The target is an archaeal DUF302 domain-containing protein: MKVEEIISKFGFDQTVEFLERSVDENGLKTVSVINAQANLRKIGVETGGNKILEVFHPKLAKEVFDSDLRAGIVPPLRIYIYEENGTTHVETQNAAELFSEFNGLEELGRKVDGMLNSVIKSVK

The starting nanobody, numbered sequentially along its chain: EVQLVESGGGLVQAGESLRLSCAASGSLSGATVLGWYRQPPGKQREGVAAITSKDFKLYAESVKGRFAISKANAKNTVYLQMNSLRPEDTAVYYCKVDTRRDSYWGQGTQVTVSS

Co-folded model of the target and the binder:
């Protein structure tokens, strides 16, 4: 699986907050957030910050469904933020790759990748 | 291509204030994010503050409550008000402008805070 990966120039909490805003500014919506640090804490495990933003948009989802209902398994796309050794890392999935096995979605996949790259550029 | 010029840096005493300005050579109407970054002596460049086209503001934890970012789109300028300055704020300060396709950096202005 291909990912786009960068190092954030902001701390973990600031990076998450900024990326959530940047998702909105780039034509996407955050549909859910997975907070693995909080989940692991419930079982007594302490970690650095660890969050996944699951992002897409209903209008893009309609385009996906209209082209190939089987591709409904692909969205939402993930932006993964984690701390390691005092550094905040950001990774995104490659939408064009994920959509590549479905009918008529190559251009949509590239469009979504453009949006995701614009989102993470803001903290780069 | 947008060129950015920072100004307002200088030498000040701890506890004093400075206001940085970043003038753009062209319109900022296409900017998605405007930001201030700094490079302390011997360290990597770090984020200080950012402001979006919808006026959402983000600050590094170390400067919250002391620094304020603002913009004047009609003047193609972004500002950083720096209050209660500390010696650890000593750095070269850079402005950055992001558009949908590109990012532009200024050449920087030195801020030195003595104790």
């Amino acid at each position: 699986m291909k990912v786009e990966e960068i190092i954030s120039k902001f701390g973990f909490d600031q990076t998450v907050e900024f990326l959530e805003r940047s998702v909105d500014e780039n034509g996407l919506k955050t549909v859910s957030v997975i907070n693995a640090q909080a989940n692991l804490r419930k079982i007594g495990v302490e970690t650095g910050g660890n969050k996944i933003l699951e992002v897409f948009h209903p209008k893009l989802a309609k385009e996906v469904f209209d082209s190939d209902l089987r591709a409904g398994i692909v969205p939402p796309l993930r932006i993964y933020i984690y701390e390691e050794n005092g550094t905040t890392h950001v990774e995104t999935q490659n939408a064009a790759e994920l959509f590549s096995e479905f009918n008529g979605l190559e251009e949509l996949g590239r469009k979504v990748d453009g949006m995701l790259n614009s989102v993470i550029k803001s903290v780069k | 291509e947008v060129q950015l010029v920072e100004s307002g840096g200088g030498l000040v005493q701890a506890g004093e204030s400075l206001r940085l300005s970043c003038a753009a050579s062209g319109s900022l109407s296409g900017a998605t994010v405007l930001g201030w970054y700094r490079q302390p002596p011997g360290k990597q460049r770090e984020g200080v503050a950012a402001i979006t086209s919808k006026d959402f503001k983000l600050y590094a934890e170390s400067v919250k409550g002391r620094f304020a970012i603002s913009k004047a789109n009609a003047k193609n300028t972004v500002y950083l008000q720096m209050n209660s300055l500390r010696p650890e704020d000593t750095a070269v300060y850079y402005c950055k402008v992001d558009t949908r396709r590109d990012s532009y950096w200024g050449q920087g202005t030195q801020v030195t805070v003595s104790s």

All structures and effects on binding described here are computed predictions, and none has been measured at the bench.

The first mutant changes binder Leu58 to Phe in CDR2, where the leucine rests against target Phe10, Gln14 and Phe18. It scores far below the starting design, which remains the baseline. No reliable binding pose emerges, possibly because the ring is too bulky for the space the leucine fills.

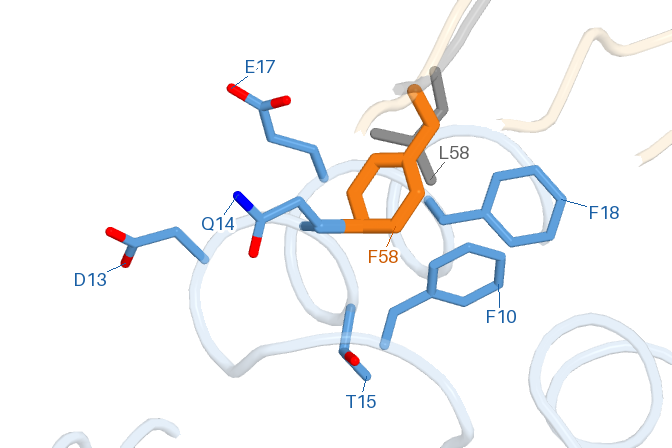
Leu58 to Phe, with the old side chain in gray, the new one in orange and target residues, including Phe10, Gln14 and Phe18, in blue. Each close-up shows one of several predicted models, with close polar atoms joined by dashes; a bond that most other predictions lack is treated as absent in the text.

The next mutant pairs Tyr59 to Trp in CDR2 with Thr99 to Gln in CDR3. The tyrosine grazes target Gln14, and the threonine's backbone hydrogen-bonds to target Lys121. The pair ranks far lower than the baseline and cannot be placed with confidence. Both side chains grow, but neither can be blamed separately.

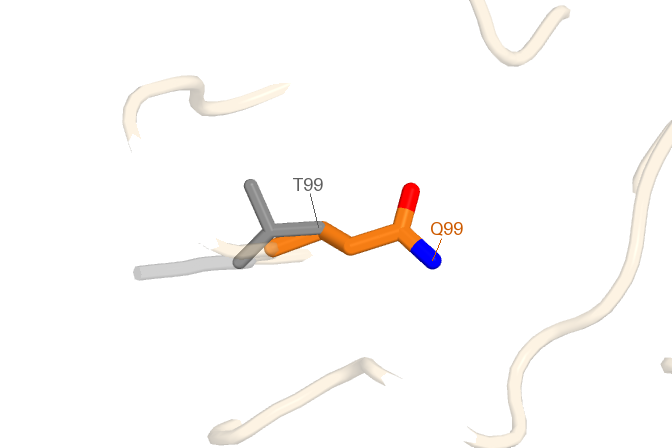
Thr99 to Gln, overlaid on the baseline pose, with no target residue near enough to draw.

Val33 to Ala in CDR1 comes together with Arg100 to Tyr in CDR3. The valine lies against target Phe18, while the arginine bonds through its backbone to target Ser118. This mutant scores far above the baseline and replaces it. Ala33 only brushes target Phe18 and Ser122. Tyr100 lies against target Gly114 and Ser118, hydrogen-bonds to the backbone of target Met115, and bonds through its own backbone to target Lys121. Glycine and serine leave room on a helix surface for a flat ring, which plausibly explains the gain, although the alanine may also contribute.

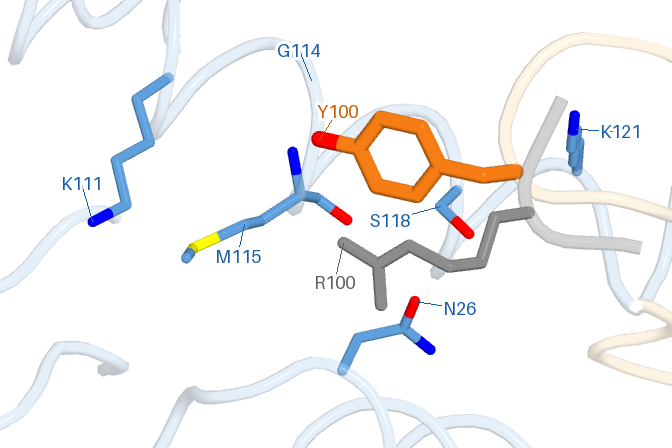
Arg100 to Tyr, with target Lys111, Gly114, Met115, Ser118 and Lys121.

Thr52 to Leu alters a CDR2 residue that touches target Phe18 and Glu25 and hydrogen-bonds to the glutamate. The mutant ranks far lower, with no dependable pose. Leucine is larger and has no hydroxyl, so it probably crowds the site while depriving the carboxylate of a partner.

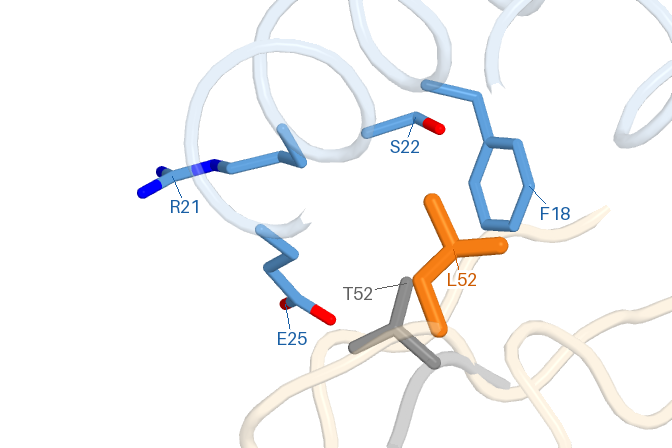
Thr52 to Leu, overlaid on the baseline pose beside target Phe18, Ser22 and Glu25.

Another mutant combines Lys54 to Gln in CDR2 with Arg101 to Lys in CDR3. The original lysine lies along target Glu25, and the arginine just reaches target Lys121. It scores far below the baseline, and its placement is uncertain. Losing a positive charge beside the glutamate is a reasonable suspect, though the two substitutions are not separated.

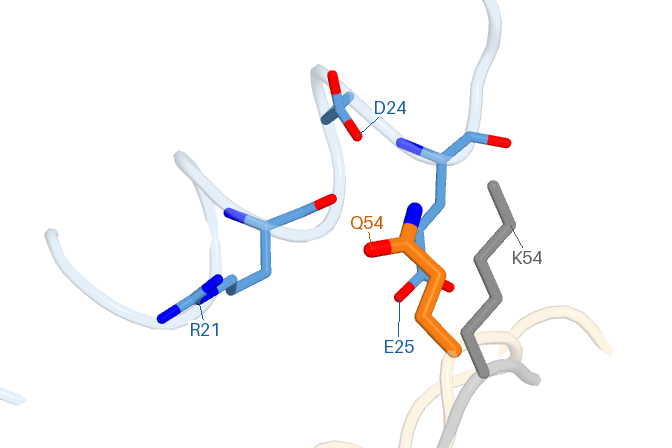
Lys54 to Gln, overlaid on the baseline pose near target Arg21, Asp24 and Glu25.

Ser53 to Ile, Leu58 to Asn and Thr99 to Val change CDR2 and CDR3 together. The serine hydrogen-bonds to target Glu25, the leucine covers target Phe10, Gln14 and Phe18, and the threonine's backbone bonds to target Lys121. The combination ranks far lower and yields no trustworthy pose. It puts hydrophobic groups at polar positions and an amide against aromatic rings, and any of these mismatches could matter.

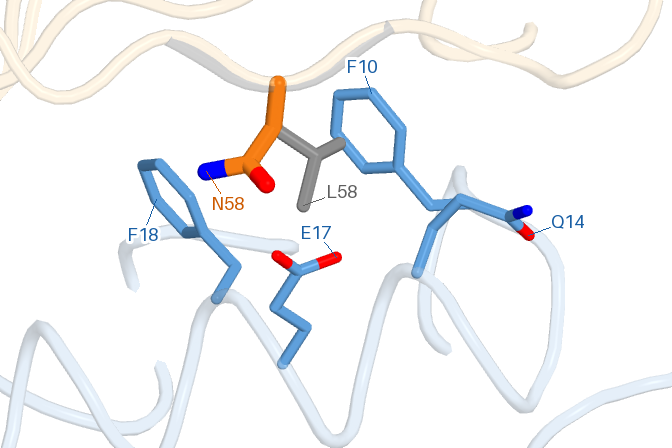
Leu58 to Asn, overlaid on the baseline pose with target Phe10, Gln14 and Phe18.

Phe56 to Glu replaces a CDR2 ring that lies across target Glu17, Phe18 and Arg21. The result scores far below the baseline, without a reliable pose. Although glutamate could in principle pair with the arginine, it gives up a broad hydrophobic face and may be repelled by target Glu17.

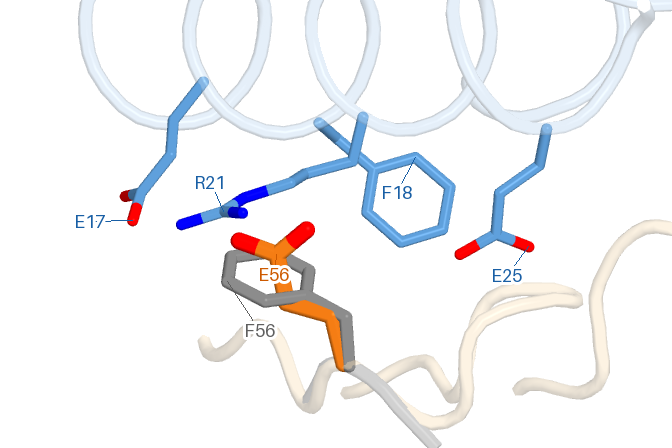
Phe56 to Glu, overlaid on the baseline pose with target Glu17, Phe18 and Arg21.

Leu58 to Phe returns, now on the baseline carrying Ala33 and Tyr100, where the leucine still meets target Phe10, Gln14 and Phe18. It again ranks far lower and cannot be placed confidently. The added CDR3 contacts apparently do not compensate for a ring at this position.

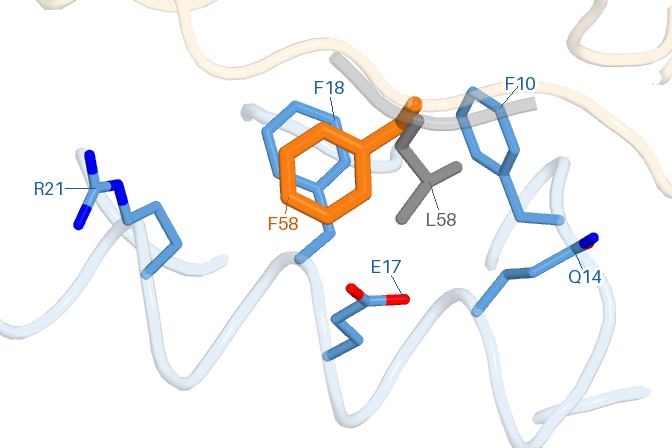
Leu58 to Phe, with target Phe10, Gln14, Glu17, Phe18 and Arg21.

Phe56 to Ile and Leu58 to Ile reshape neighboring CDR2 contacts. Both original residues touch target Phe18, with the ring also reaching target Glu17 and Arg21 and the leucine target Phe10 and Gln14. This mutant scores far below the baseline, and no clear pose results. Both positions stay hydrophobic, which suggests that shape matters at one or both.

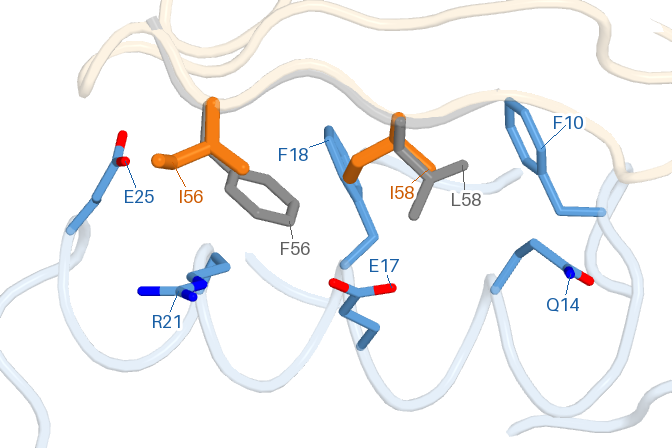
Phe56 to Ile and Leu58 to Ile, overlaid on the baseline pose with target Phe10, Gln14, Phe18 and Arg21.

Ser53 to Ala and Leu58 to Ala trim the serine that bonds to target Glu25 and the leucine that spans target Phe10, Gln14 and Phe18. The mutant ranks about level with the baseline and is not carried forward. Ala53 bonds to the glutamate through its backbone, while Ala58 keeps only target Phe18. Binder Ala33 settles against target Ser122, and binder Ala50 against target Phe10. In the framework, Tyr37 leaves target Phe10 and bonds to the backbone of target Lys124, and Gly47 loses its backbone bond to target Lys9. The interface seems able to adjust around a smaller residue at position 58.

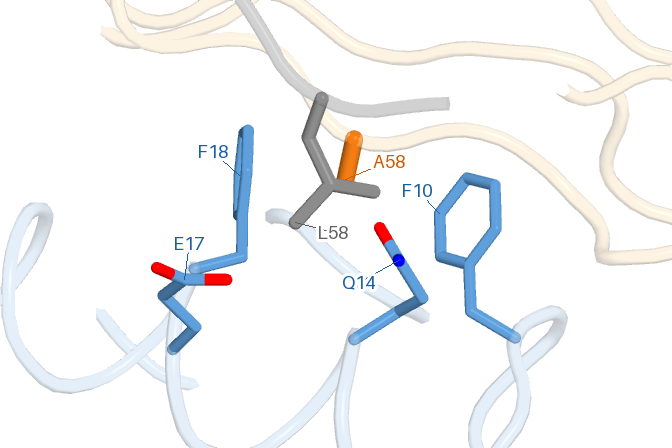
Leu58 to Ala, with target Phe10, Gln14, Glu17 and Phe18.

Phe56 to Leu is paired with Ser103 to Lys in CDR3. The ring rests on target Glu17, Phe18 and Arg21, while the serine skims target Lys121. The pair scores far below the baseline and has no convincing pose. Loss of the flat ring, repulsion between the lysines, or both could be responsible.

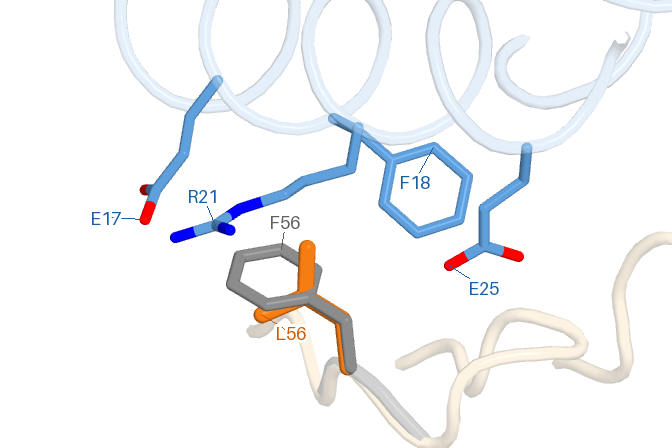
Phe56 to Leu, overlaid on the baseline pose with target Glu17, Phe18 and Arg21.

Lys54 to Tyr changes only the CDR2 lysine lying against target Glu25. It ranks far lower, with its position on the target unresolved. Like the earlier glutamine, tyrosine lacks a positive charge, which supports the inference that this acidic part of the target favors lysine.

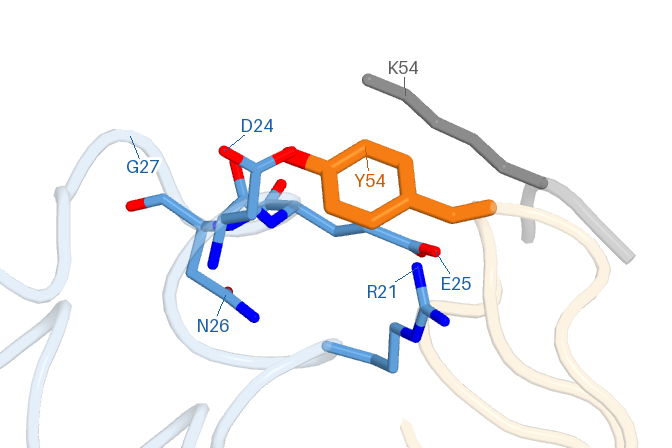
Lys54 to Tyr, overlaid on the baseline pose near target Asp24, Glu25 and Asn26.

Ser53 to Ala now appears alone, removing the hydroxyl that bonds to target Glu25. It scores above the baseline and is carried forward. Ala53 bonds to the glutamate through its backbone, and binder Asp98 gains contact with target Lys121. The hydroxyl seems dispensable when the main chain can serve instead. The comparison also suggests that Leu58 to Ala carries a cost that cancels this gain in the double mutant.

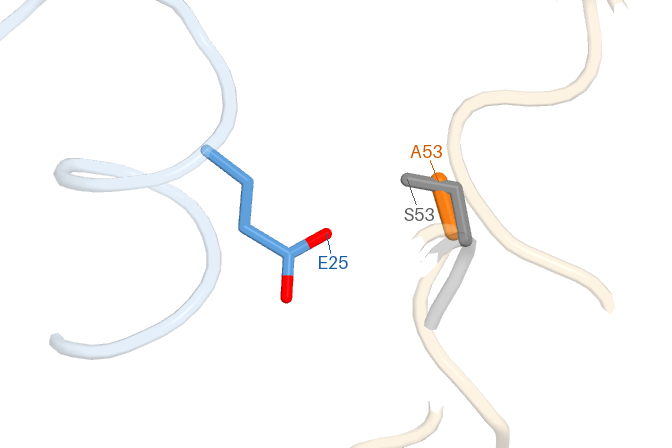
Ser53 to Ala, with target Glu25.

Phe56 to Ile, on its own, replaces the ring over target Glu17, Phe18 and Arg21. The mutant ranks far lower than the new baseline. Ile56 retains only the arginine, and binder Ala53 loses its bond to target Glu25. A branched aliphatic side chain apparently cannot span the helix surface as the ring does, and the neighboring loop may shift in response.

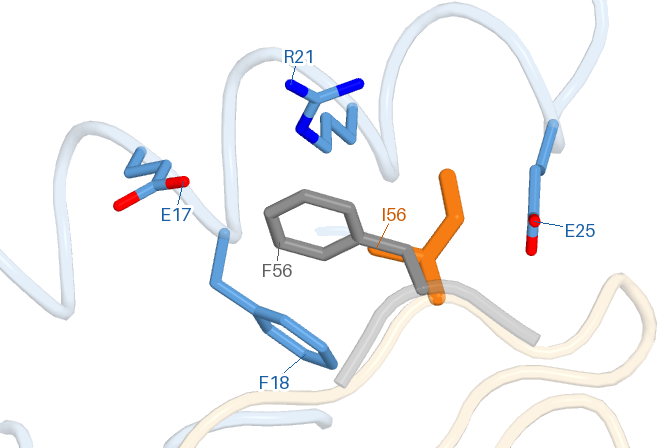
Phe56 to Ile, with target Glu17, Phe18, Arg21 and Glu25.

Thr32 to His in CDR1 joins Thr52 to Trp and Phe56 to Glu. Thr32 lightly touches target Asn26 and Ser118, Thr52 meets target Phe18 and bonds to target Glu25, and Phe56 covers target Glu17, Phe18 and Arg21. Together they score far below the baseline, with no credible pose. The glutamate already ranks far lower alone and the tryptophan removes a bonding hydroxyl, so little can be inferred about the histidine.

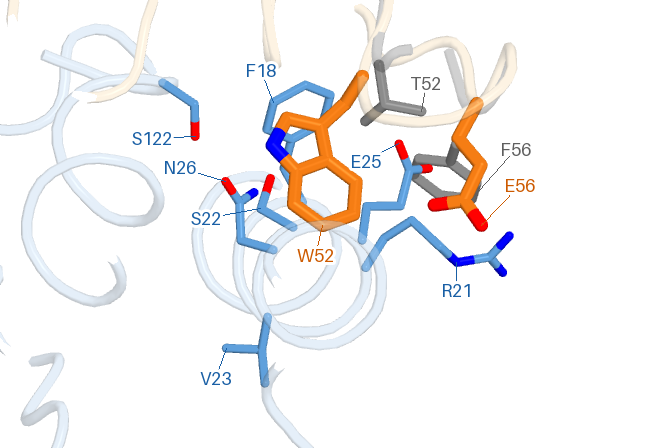
Thr52 to Trp and Phe56 to Glu, overlaid on the baseline pose with target Phe18, Arg21, Ser22 and Glu25.

Asp98 to Ser shortens and neutralizes a CDR3 residue that sits against target Lys121. It ranks far lower. Ser98 hardly reaches the lysine, and binder Tyr100 loses its bond to target Met115 and its packing against target Ser118. New contacts from binder Ala33 to target Phe18 and from the binder Arg101 backbone to target Lys121 do not make up the difference. Attraction between the aspartate and the lysine may help hold CDR3 where the tyrosine fits.

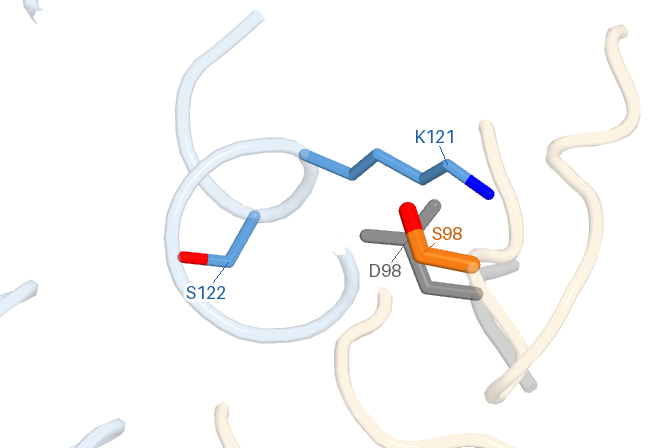
Asp98 to Ser, with target Lys121 and Ser122.

Tyr59 to His, Arg101 to Ser and Ser103 to Thr alter the edge of the interface. The CDR2 tyrosine grazes target Gln14, and both CDR3 residues graze target Lys121. This mutant scores above the baseline, and all three substitutions are kept. The new residues touch the target just as lightly, while binder Ala33 gains contact with target Ser122. These contacts do not clearly explain the gain, and no single substitution can be credited.

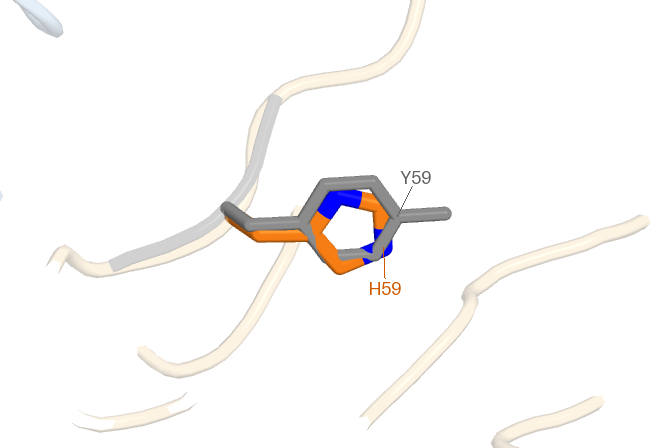
Tyr59 to His, with no target residue near enough to draw.

Leu34 to Ala, Thr52 to Ser and Thr103 to Ser shrink one residue in each CDR. Leu34 has no consistent target contact, Thr52 touches target Phe18 and Glu25 and bonds to the latter, and Thr103 skims target Lys121. The mutant scores about even with the baseline, which stays in place. Ser52 keeps the hydrogen bond and the contact with target Phe18 but no longer packs against the glutamate, and binder Ala33 loses its packing against target Ser122. Ala34 and Ser103 remain as peripheral as their predecessors. Set beside leucine and tryptophan, serine suggests that position 52 needs small size and a hydroxyl more than threonine's methyl group.

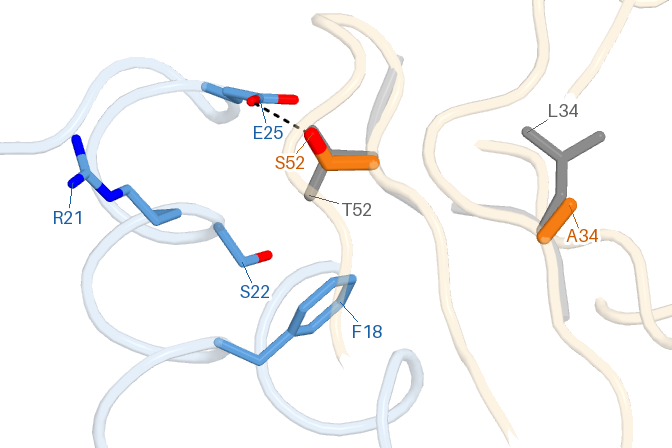
Thr52 to Ser and Leu34 to Ala, with target Phe18, Arg21, Ser22 and Glu25.

Thr99 to Val exchanges a hydroxyl for a methyl on the CDR3 residue whose backbone bonds to target Lys121. It ranks lower than the baseline. Val99 makes no lasting contact, and binder Tyr100 loses its packing against target Gly114 and Ser118 and its bond to target Met115, although binder Ser101 gains a backbone bond to the lysine. Because valine and threonine are so similar in shape, the hydroxyl probably helps set the loop's conformation.

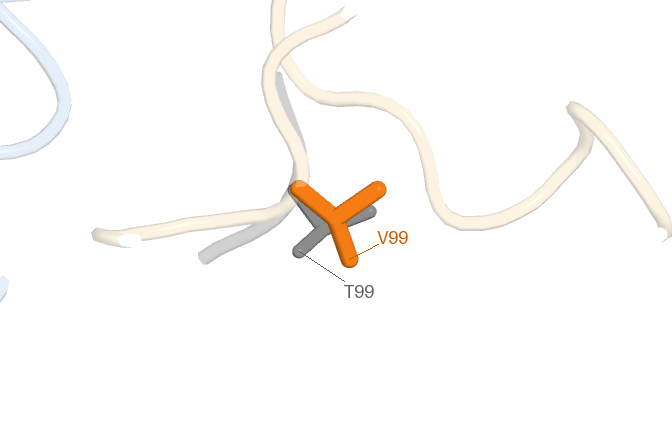
Thr99 to Val, with no target residue near enough to draw.

The best design overall carries Val33 to Ala, Ser53 to Ala, Tyr59 to His, Arg100 to Tyr, Arg101 to Ser and Ser103 to Thr. It ranks far higher than the start, and its interface is predicted with confidence.

Its sequence is: EVQLVESGGGLVQAGESLRLSCAASGSLSGATALGWYRQPPGKQREGVAAITAKDFKLHAESVKGRFAISKANAKNTVYLQMNSLRPEDTAVYYCKVDTYSDTYWGQGTQVTVSS

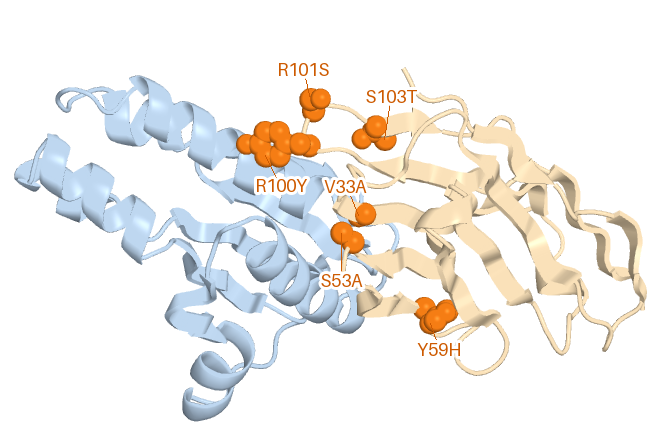
The whole final complex, with the target in pale blue, the binder in pale orange and side chains that differ from the start as orange spheres.

The predictions favor a binder whose CDR2 fits closely around target Phe18 and Glu25. That means phenylalanine at 56, leucine at 58, a small hydroxyl-bearing residue at 52, alanine at 53 with its backbone bonded to the glutamate, and lysine at 54. In CDR3, they favor Tyr100 lying over target Gly114 and Ser118, apparently supported by Asp98 and Thr99 beside target Lys121. Binder Tyr37, Gly47, Glu61, Lys96 and Asp102 add modelled contacts, but no mutant tests them.

The predictions disfavor a bulky hydrophobe at 52, tyrosine at 54, loss of the ring at 56, a ring at 58, and removal of the charge at 98 or the hydroxyl at 99. The edge positions 59, 101 and 103 accept histidine, serine and threonine together, but mutants that include tryptophan at 59 or lysine at 101 or 103 rank far lower, so light contact should not be taken as freedom to use any side chain.